Scientist: What surface does this nanobody cover on its target, the ribonuclease P protein component from Legionellales?

Colleague: It covers a hydrophobic patch, where strands meet a helix, with lysines around the rim. All structures and outcomes here are computed, with nothing measured in an assay.

Scientist: The target sequence is: MLDNYCFKRSSRLLNRPSFQAVFQAKKKRFGGCFVIYSQQNQLNHPRIGIILSKKQVRLACDRNRLRRIIRESFRHHRANLPNSDFVLVGLHRMQQLTSKEIVQCIEKQWQYFQKSCVNLP

The starting nanobody is: DVQLVESGGGSVQAGGSLRLSCAASGRTDNIVFRAWFRQAPGKEREFVVAIFGDGDLTSYADSVKGRFTISVDNAKDTVYLQMNSLKPEDTAVYYCAADIVDEEEKRVKDYWGLGTQVTVSS

A model of the two together, with the target as the first chain:
Amino acid sequence: MLDNYCFKRSSRLLNRPSFQAVFQAKKKRFGGCFVIYSQQNQLNHPRIGIILSKKQVRLACDRNRLRRIIRESFRHHRANLPNSDFVLVGLHRMQQLTSKEIVQCIEKQWQYFQKSCVNLP
Amino acid sequence: DVQLVESGGGSVQAGGSLRLSCAASGRTDNIVFRAWFRQAPGKEREFVVAIFGDGDLTSYADSVKGRFTISVDNAKDTVYLQMNSLKPEDTAVYYCAADIVDEEEKRVKDYWGLGTQVTVSS
Repeated sequence: MLDNYCFKRSSRLLNRPSFQAVFQAKKKRFGGCFVIYSQQNQLNHPRIGIILSKKQVRLACDRNRLRRIIRESFRHHRANLPNSDFVLVGLHRMQQLTSKEIVQCIEKQWQYFQKSCVNLP
Repeated sequence: DVQLVESGGGSVQAGGSLRLSCAASGRTDNIVFRAWFRQAPGKEREFVVAIFGDGDLTSYADSVKGRFTISVDNAKDTVYLQMNSLKPEDTAVYYCAADIVDEEEKRVKDYWGLGTQVTVSS
């Protein structure tokens, strides 16, 4: 079975990573305008959860736009990412940056995780 | 610098309720999440619950789901843990924890309170 269903599973981001497992894995990185937590999962693909609060990004339309930008960047890189659960938490500065600047910050994180995957089977 | 102070612990009979509070003071602008952990005598510290943002996501340990509820008051930088239907196995020191970003050091730092004792008698 060729694998349209793999994309459907990864697009079901509402099956969020267990925060207990991600939090306890203690991989966490400051990304300038967000924090990203990661933990290896037992799946054959990465997953992402995105947290943008009213305190950090006041307007709902901005939160929805930012979630879309982050998800699209994730989809673009997912084939090269480790099989990890990622949780991205937006910080106050995120509402002060352009979409391009936010994408640049996210892209640096994907590059980091891709290099870490090379060092581990 | 950030300080976390727990309160609300005490003794209660099985089936009873307690409400814990954890007040954060200092540089609290970049709180990523807040959580409760607990440690029973002779056991390792275990996760109880975490809350991100304004409650956008909560995650409960299986042993407390349906009995414990976390909430946040961002105006007071305080998180609450409502503990209902308490059992003797809930007896522990409860610790408040938070991850907070230090933008100058470009790091996420973990902060812990000193803990508050909860004792549940059978």

Numbering runs sequentially along each chain, with no antibody scheme. Where does the binder sit at first?

Colleague: Its CDR1 residues V32 and F33 cover the target's F23, V35, Y37 and V89. CDR2 reaches the target's F19, I51, S53 and K55. CDR3 lies against the target's F30, and its D99 and D110 form salt bridges with the target's K28.

Scientist: Take D to Y at position 54 with D to E at 110. Is that variant predicted to improve on the start?

Colleague: Yes, an improvement, and it becomes the current lead. In CDR2, Y54 keeps the aspartate's contact with the target's K55 and adds Q56. In CDR3, E110 pairs with the target's K26 as well as K28. A broader ring and a longer acid plausibly suit this rim, though I can't separate their contributions.

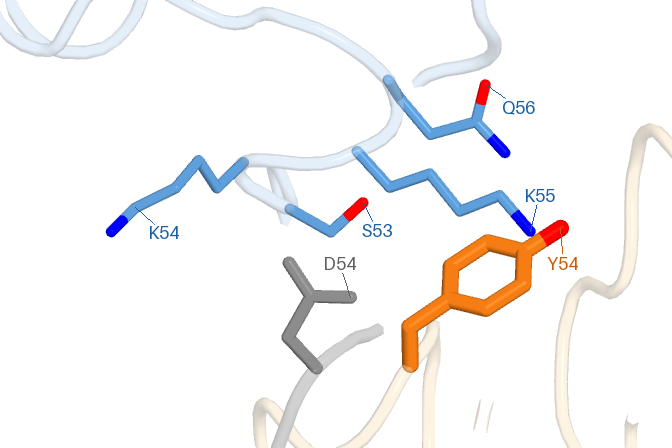
D to Y at binder position 54 beside target S53, K54, K55 and Q56, with the old side chain gray, the new one orange and the target's residues blue. Each close-up shows one of several predicted models, with close polar atoms joined by dashes; the text counts only contacts that most of the models share.

Scientist: Does F to P at 33, with Y back to D at 54, reduce predicted affinity?

Colleague: Yes, it reduces it. P33 in CDR1 still touches the target's F23 and Y37. D54 trades the target's K55 and Q56 for S53 and K54, including a hydrogen bond to the K54 backbone. Losing two aromatic rings may outweigh that bond, but either swap could be responsible.

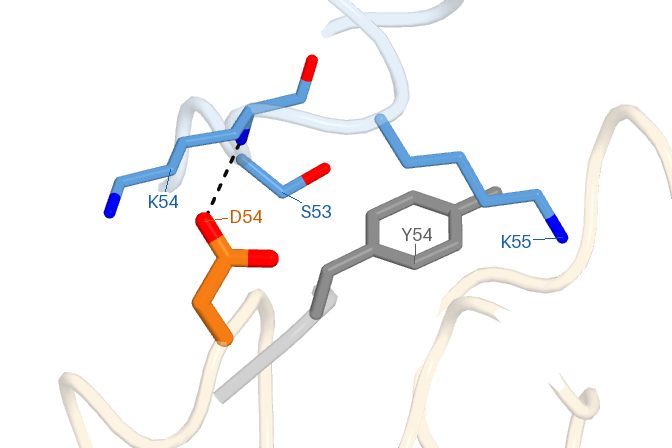
Y to D at position 54 near target S53, K54 and K55, with the old binder laid onto the new pose.

Scientist: What's the predicted binding outcome of L to F at 57?

Colleague: No meaningful shift. The CDR2 leucine touches the target's F19 and I51, while phenylalanine keeps only F19. Elsewhere, the binder's F52 moves from the target's F19 to F23, so contacts seem to be exchanged without net benefit.

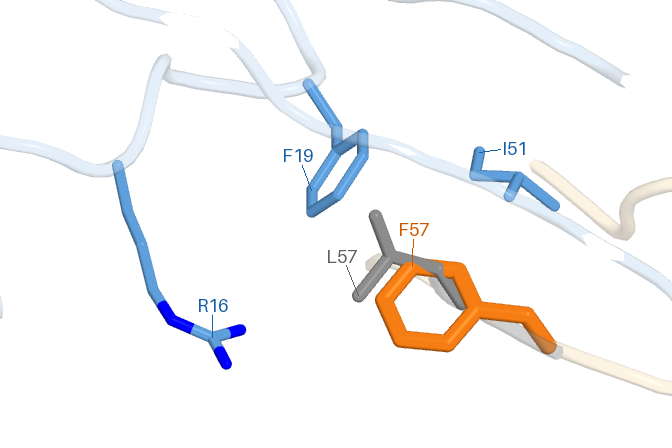
L to F at position 57, with target R16, F19 and I51.

Scientist: True or false: L to F at 57 with V to L at 108 changes predicted binding very little.

Colleague: True. F57 again gives up the target's I51. In CDR3, L108 keeps valine's contacts with the target's K28 and V35 and extends to Y37. There appears to be room for the longer side chain, but no reward.

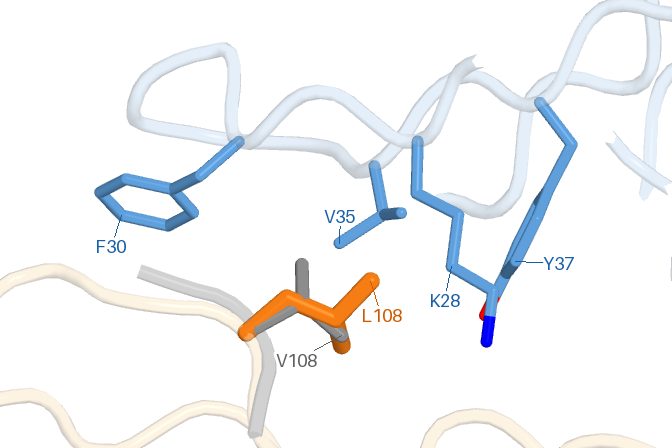
V to L at position 108, with target K28, F30, V35 and Y37.

Scientist: Is V to F at 32 likely to hurt the interaction?

Colleague: Yes, it is predicted to hurt badly. Valine sits on the target's V35, Y37 and V89, and phenylalanine loses V89. The binder's F33 also leaves the target's Y37, and its framework F37 leaves F23. I infer that, with these neighbors, the larger ring disturbs the surrounding fit.

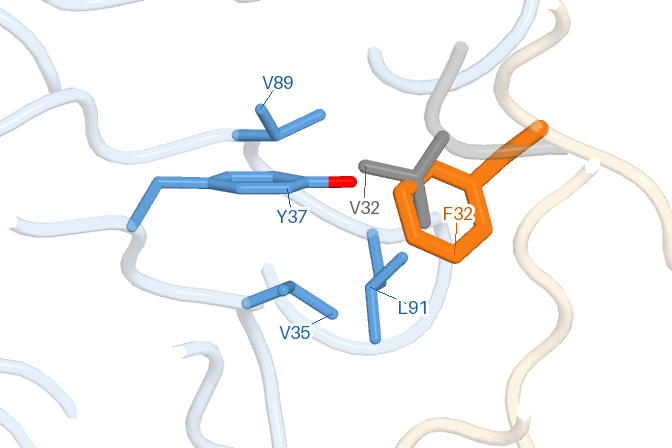
V to F at position 32, with target V35, Y37, V89 and L91.

Scientist: Does E to Y at 110 make this a weaker binder?

Colleague: Yes, a weaker one in the prediction. Tyrosine rests against the target's K28, but the glutamate's salt bridges to K26 and K28 are gone. That suggests these lysines favor a negative charge over a ring.

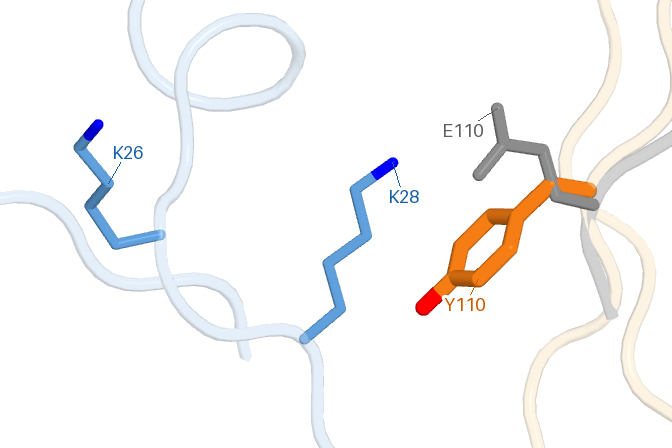
E to Y at position 110, with target K26 and K28.

Scientist: Is V to L at 32 with L to H at 57 predicted to improve on the current lead?

Colleague: No, roughly equal. L32 preserves valine's contacts with the target's V35, Y37 and V89, as might suit another aliphatic residue. H57 keeps the target's F19 but loses I51. New hydrogen bonds from the binder's N30 and Y54 bring no overall gain.

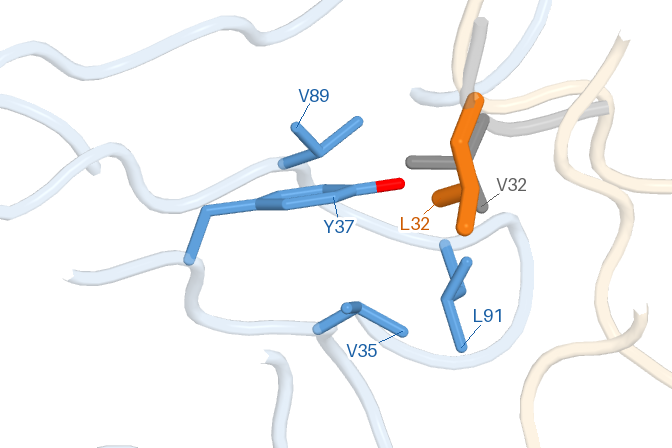
V to L at position 32, with target V35, Y37, V89 and L91.

Scientist: Does F to V at 33 with L to N at 57 reduce predicted affinity?

Colleague: No, it leaves it about as is. V33 keeps the target's F23 and exchanges Y37 for F19, while N57 lets go of F19 and keeps I51. One residue may be covering for the other on this hydrophobic patch.

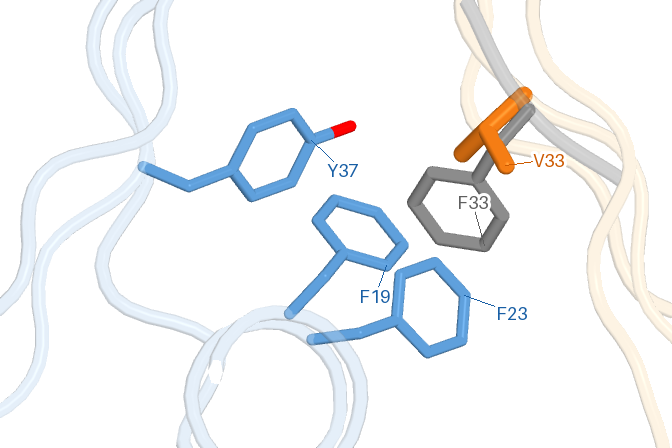
F to V at position 33, with target F19, F23 and Y37.

Scientist: What's the computed outcome of D to P at 29 with V to P at 101?

Colleague: No meaningful shift. In CDR1, D29 only grazes the target's Q56, whereas P29 makes a backbone hydrogen bond to it. In CDR3, P101 retains valine's contacts with the target's F30 and L91 and adds V35. The binder's F33 loses the target's Y37, perhaps offsetting those gains.

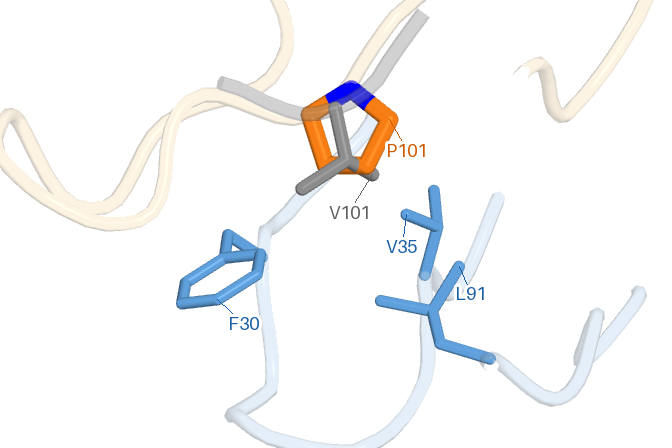
V to P at position 101, with target F30, V35 and L91.

Scientist: True or false: V to F at 32 with E to Y at 103 changes predicted binding very little.

Colleague: False; binding improves, and this variant becomes the current lead. The pose shifts, and F32 covers the target's V35, Y37 and V89, as valine does, plus L91. In CDR3, E103 merely brushes the target's H92, while Y103 lies against F30 and R93, both good partners for an aromatic ring. The binder also gains backbone hydrogen bonds, from I31 to the target's K55 and from R45 and F47 to Q24.

Since F32 alone fares so poorly, Y103 may support a pose that accommodates it. No variant shows what Y103 does without F32.

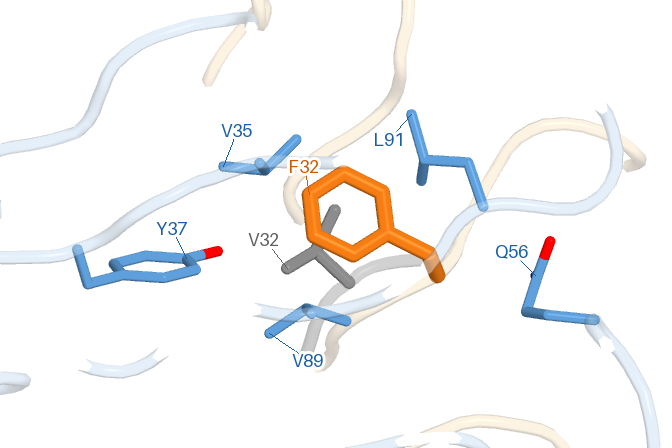
V to F at position 32, with target V35, Y37, Q56, V89 and L91.

Scientist: Is F to M at 33 likely to hurt the interaction?

Colleague: Yes, the prediction is that it hurts. Phenylalanine sits against the target's F23, whereas methionine leaves it and hardly reaches Y37. The binder's W112 also loses the target's K26. In this lead, the contact with F23 seems to help seat the binder.

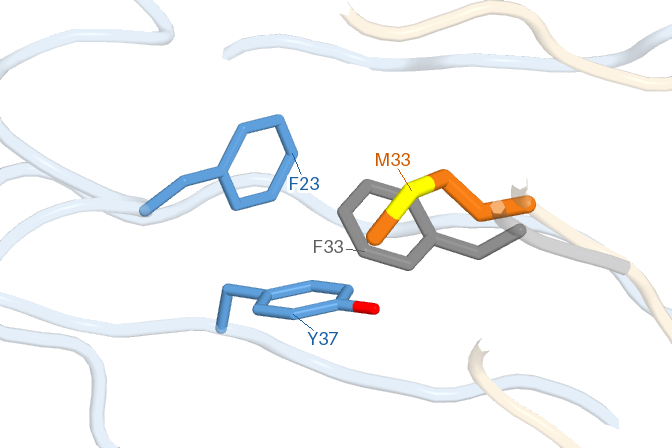
F to M at position 33, with target F23 and Y37.

Scientist: Does L to F at 57, made on this lead, give a weaker binder?

Colleague: Not weaker; predicted to be stronger, in fact, so it joins the current lead. Here leucine touches the target's I51 and S53, while phenylalanine spans F19 and I51. The earlier, neutral version of this swap reaches only F19, so the shifted pose probably lets the ring bridge both hydrophobic residues.

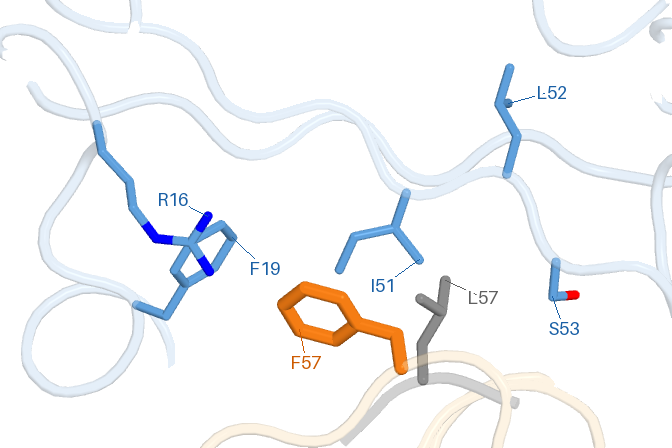
L to F at position 57, with target R16, F19, I51, L52 and S53.

Scientist: Is F to N at 52 with Y to L at 103 predicted to be an improvement?

Colleague: No, a large step backward. In CDR2, F52 covers the target's F23, I51 and V89, but the small, polar N52 only skims S53. L103 keeps the target's F30 and loses R93. Backbone bonds to the target's K55 and Q24 are lost too. Uncovering the hydrophobic patch is a plausible cause, though both swaps may contribute.

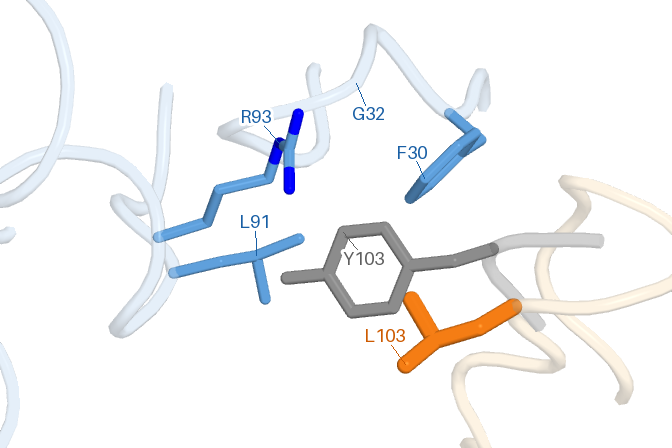
Y to L at position 103, with target F30, G32, L91 and R93.

Scientist: Does E to D at 110 reduce predicted affinity?

Colleague: No, it stays about level, and the lead keeps E110. Both acids form a salt bridge with the target's K28. D110 also touches the target's K26, which gains a salt bridge from the binder's D99. In this pose, charge appears to matter more than length.

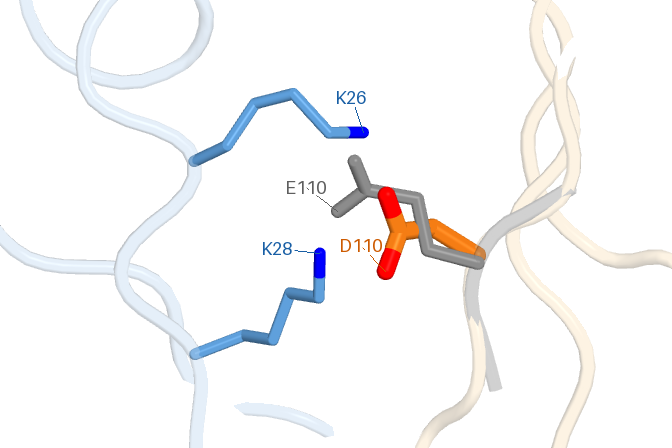
E to D at position 110, with target K26 and K28.

Scientist: What's the predicted outcome of I to V at 31 with G to K at 53?

Colleague: A reduction. I31 in CDR1 has a backbone hydrogen bond to the target's K55, and G53 in CDR2 lies at the fringe of the target's S53 and K55. Neither replacement holds a lasting contact. Putting lysine near a lysine-rich loop may be unfavorable, but its effect isn't isolated from the valine's.

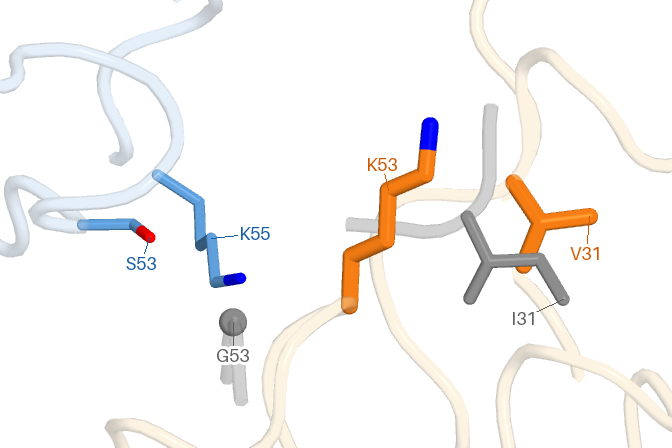
I to V at position 31 and G to K at position 53, with target S53 and K55.

Scientist: True or false: D to L at 29 with R to P at 107 changes predicted binding very little.

Colleague: False; binding deteriorates sharply. D29 just grazes the target's K55, as R107 in CDR3 does F30, and neither replacement stays in contact. Such faint contacts don't explain the loss. The pose shifts, however, and the binder's I31, F33 and F37 lose the target's K55, F23 and K26, respectively. Proline might be distorting CDR3, though leucine could share the blame.

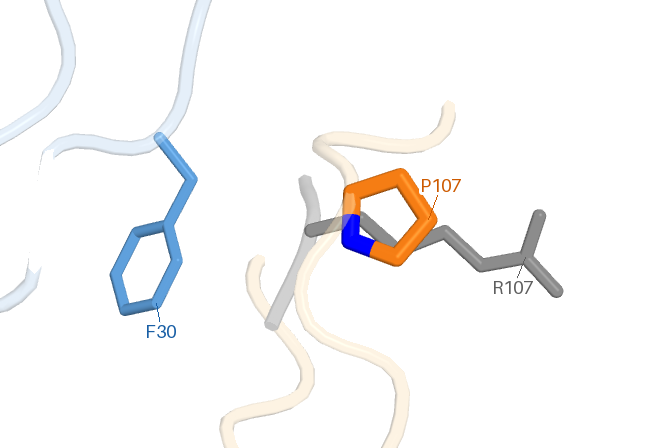
R to P at position 107, with target F30.

Scientist: Is D to W at 29 with F to M at 33 likely to hurt the interaction?

Colleague: No, the predicted interaction stays about the same. W29, like aspartate, scarcely meets the target's K55. M33 again gives up the target's F23 and only brushes Y37. The contacts don't explain why methionine is tolerated this time; both W29 and the lead's F57 differ from the earlier case.

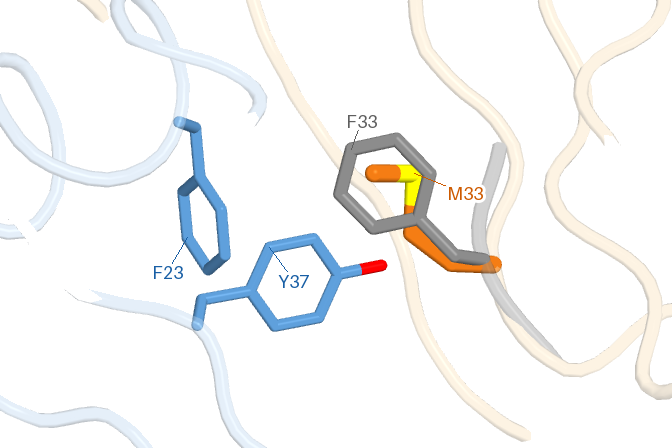
F to M at position 33, with target F23 and Y37.

Scientist: Which design comes out best overall?

Colleague: The lead carrying F32, Y54, F57, Y103 and E110. It is predicted to bind far better than the start, with a confidently modelled interface. Its sequence is: DVQLVESGGGSVQAGGSLRLSCAASGRTDNIFFRAWFRQAPGKEREFVVAIFGYGDFTSYADSVKGRFTISVDNAKDTVYLQMNSLKPEDTAVYYCAADIVDYEEKRVKEYWGLGTQVTVSS

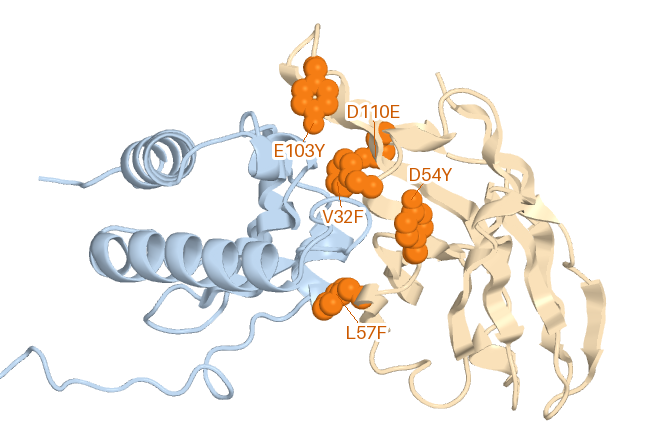
The whole final complex, with the target pale blue, the binder pale orange and the side chains that differ from the start as orange spheres.

Scientist: So what does this target want from a binder?

Colleague: The predictions favor broad hydrophobic coverage. Binder F32 covers the target's V35, Y37, V89 and L91, while F33, F47, F52 and F57 share the patch formed by F19, F23 and I51. F32 is favored only alongside Y103, whose ring meets the target's F30 and R93, and F57 helps only in the pose that pair brings.

At the rim, they favor acids at binder positions 99 and 110 facing the target's K28, with either D or E at 110. The best design also keeps Y54 against the target's K55, and backbone hydrogen bonds to K55 and Q24.

They disfavor replacing the acid at 110 with tyrosine, or adding F32 alone, and methionine at 33 is at best neutral. The pairs to avoid, without knowing which member is at fault, are P33 with D54, N52 with L103, V31 with K53, and L29 with P107.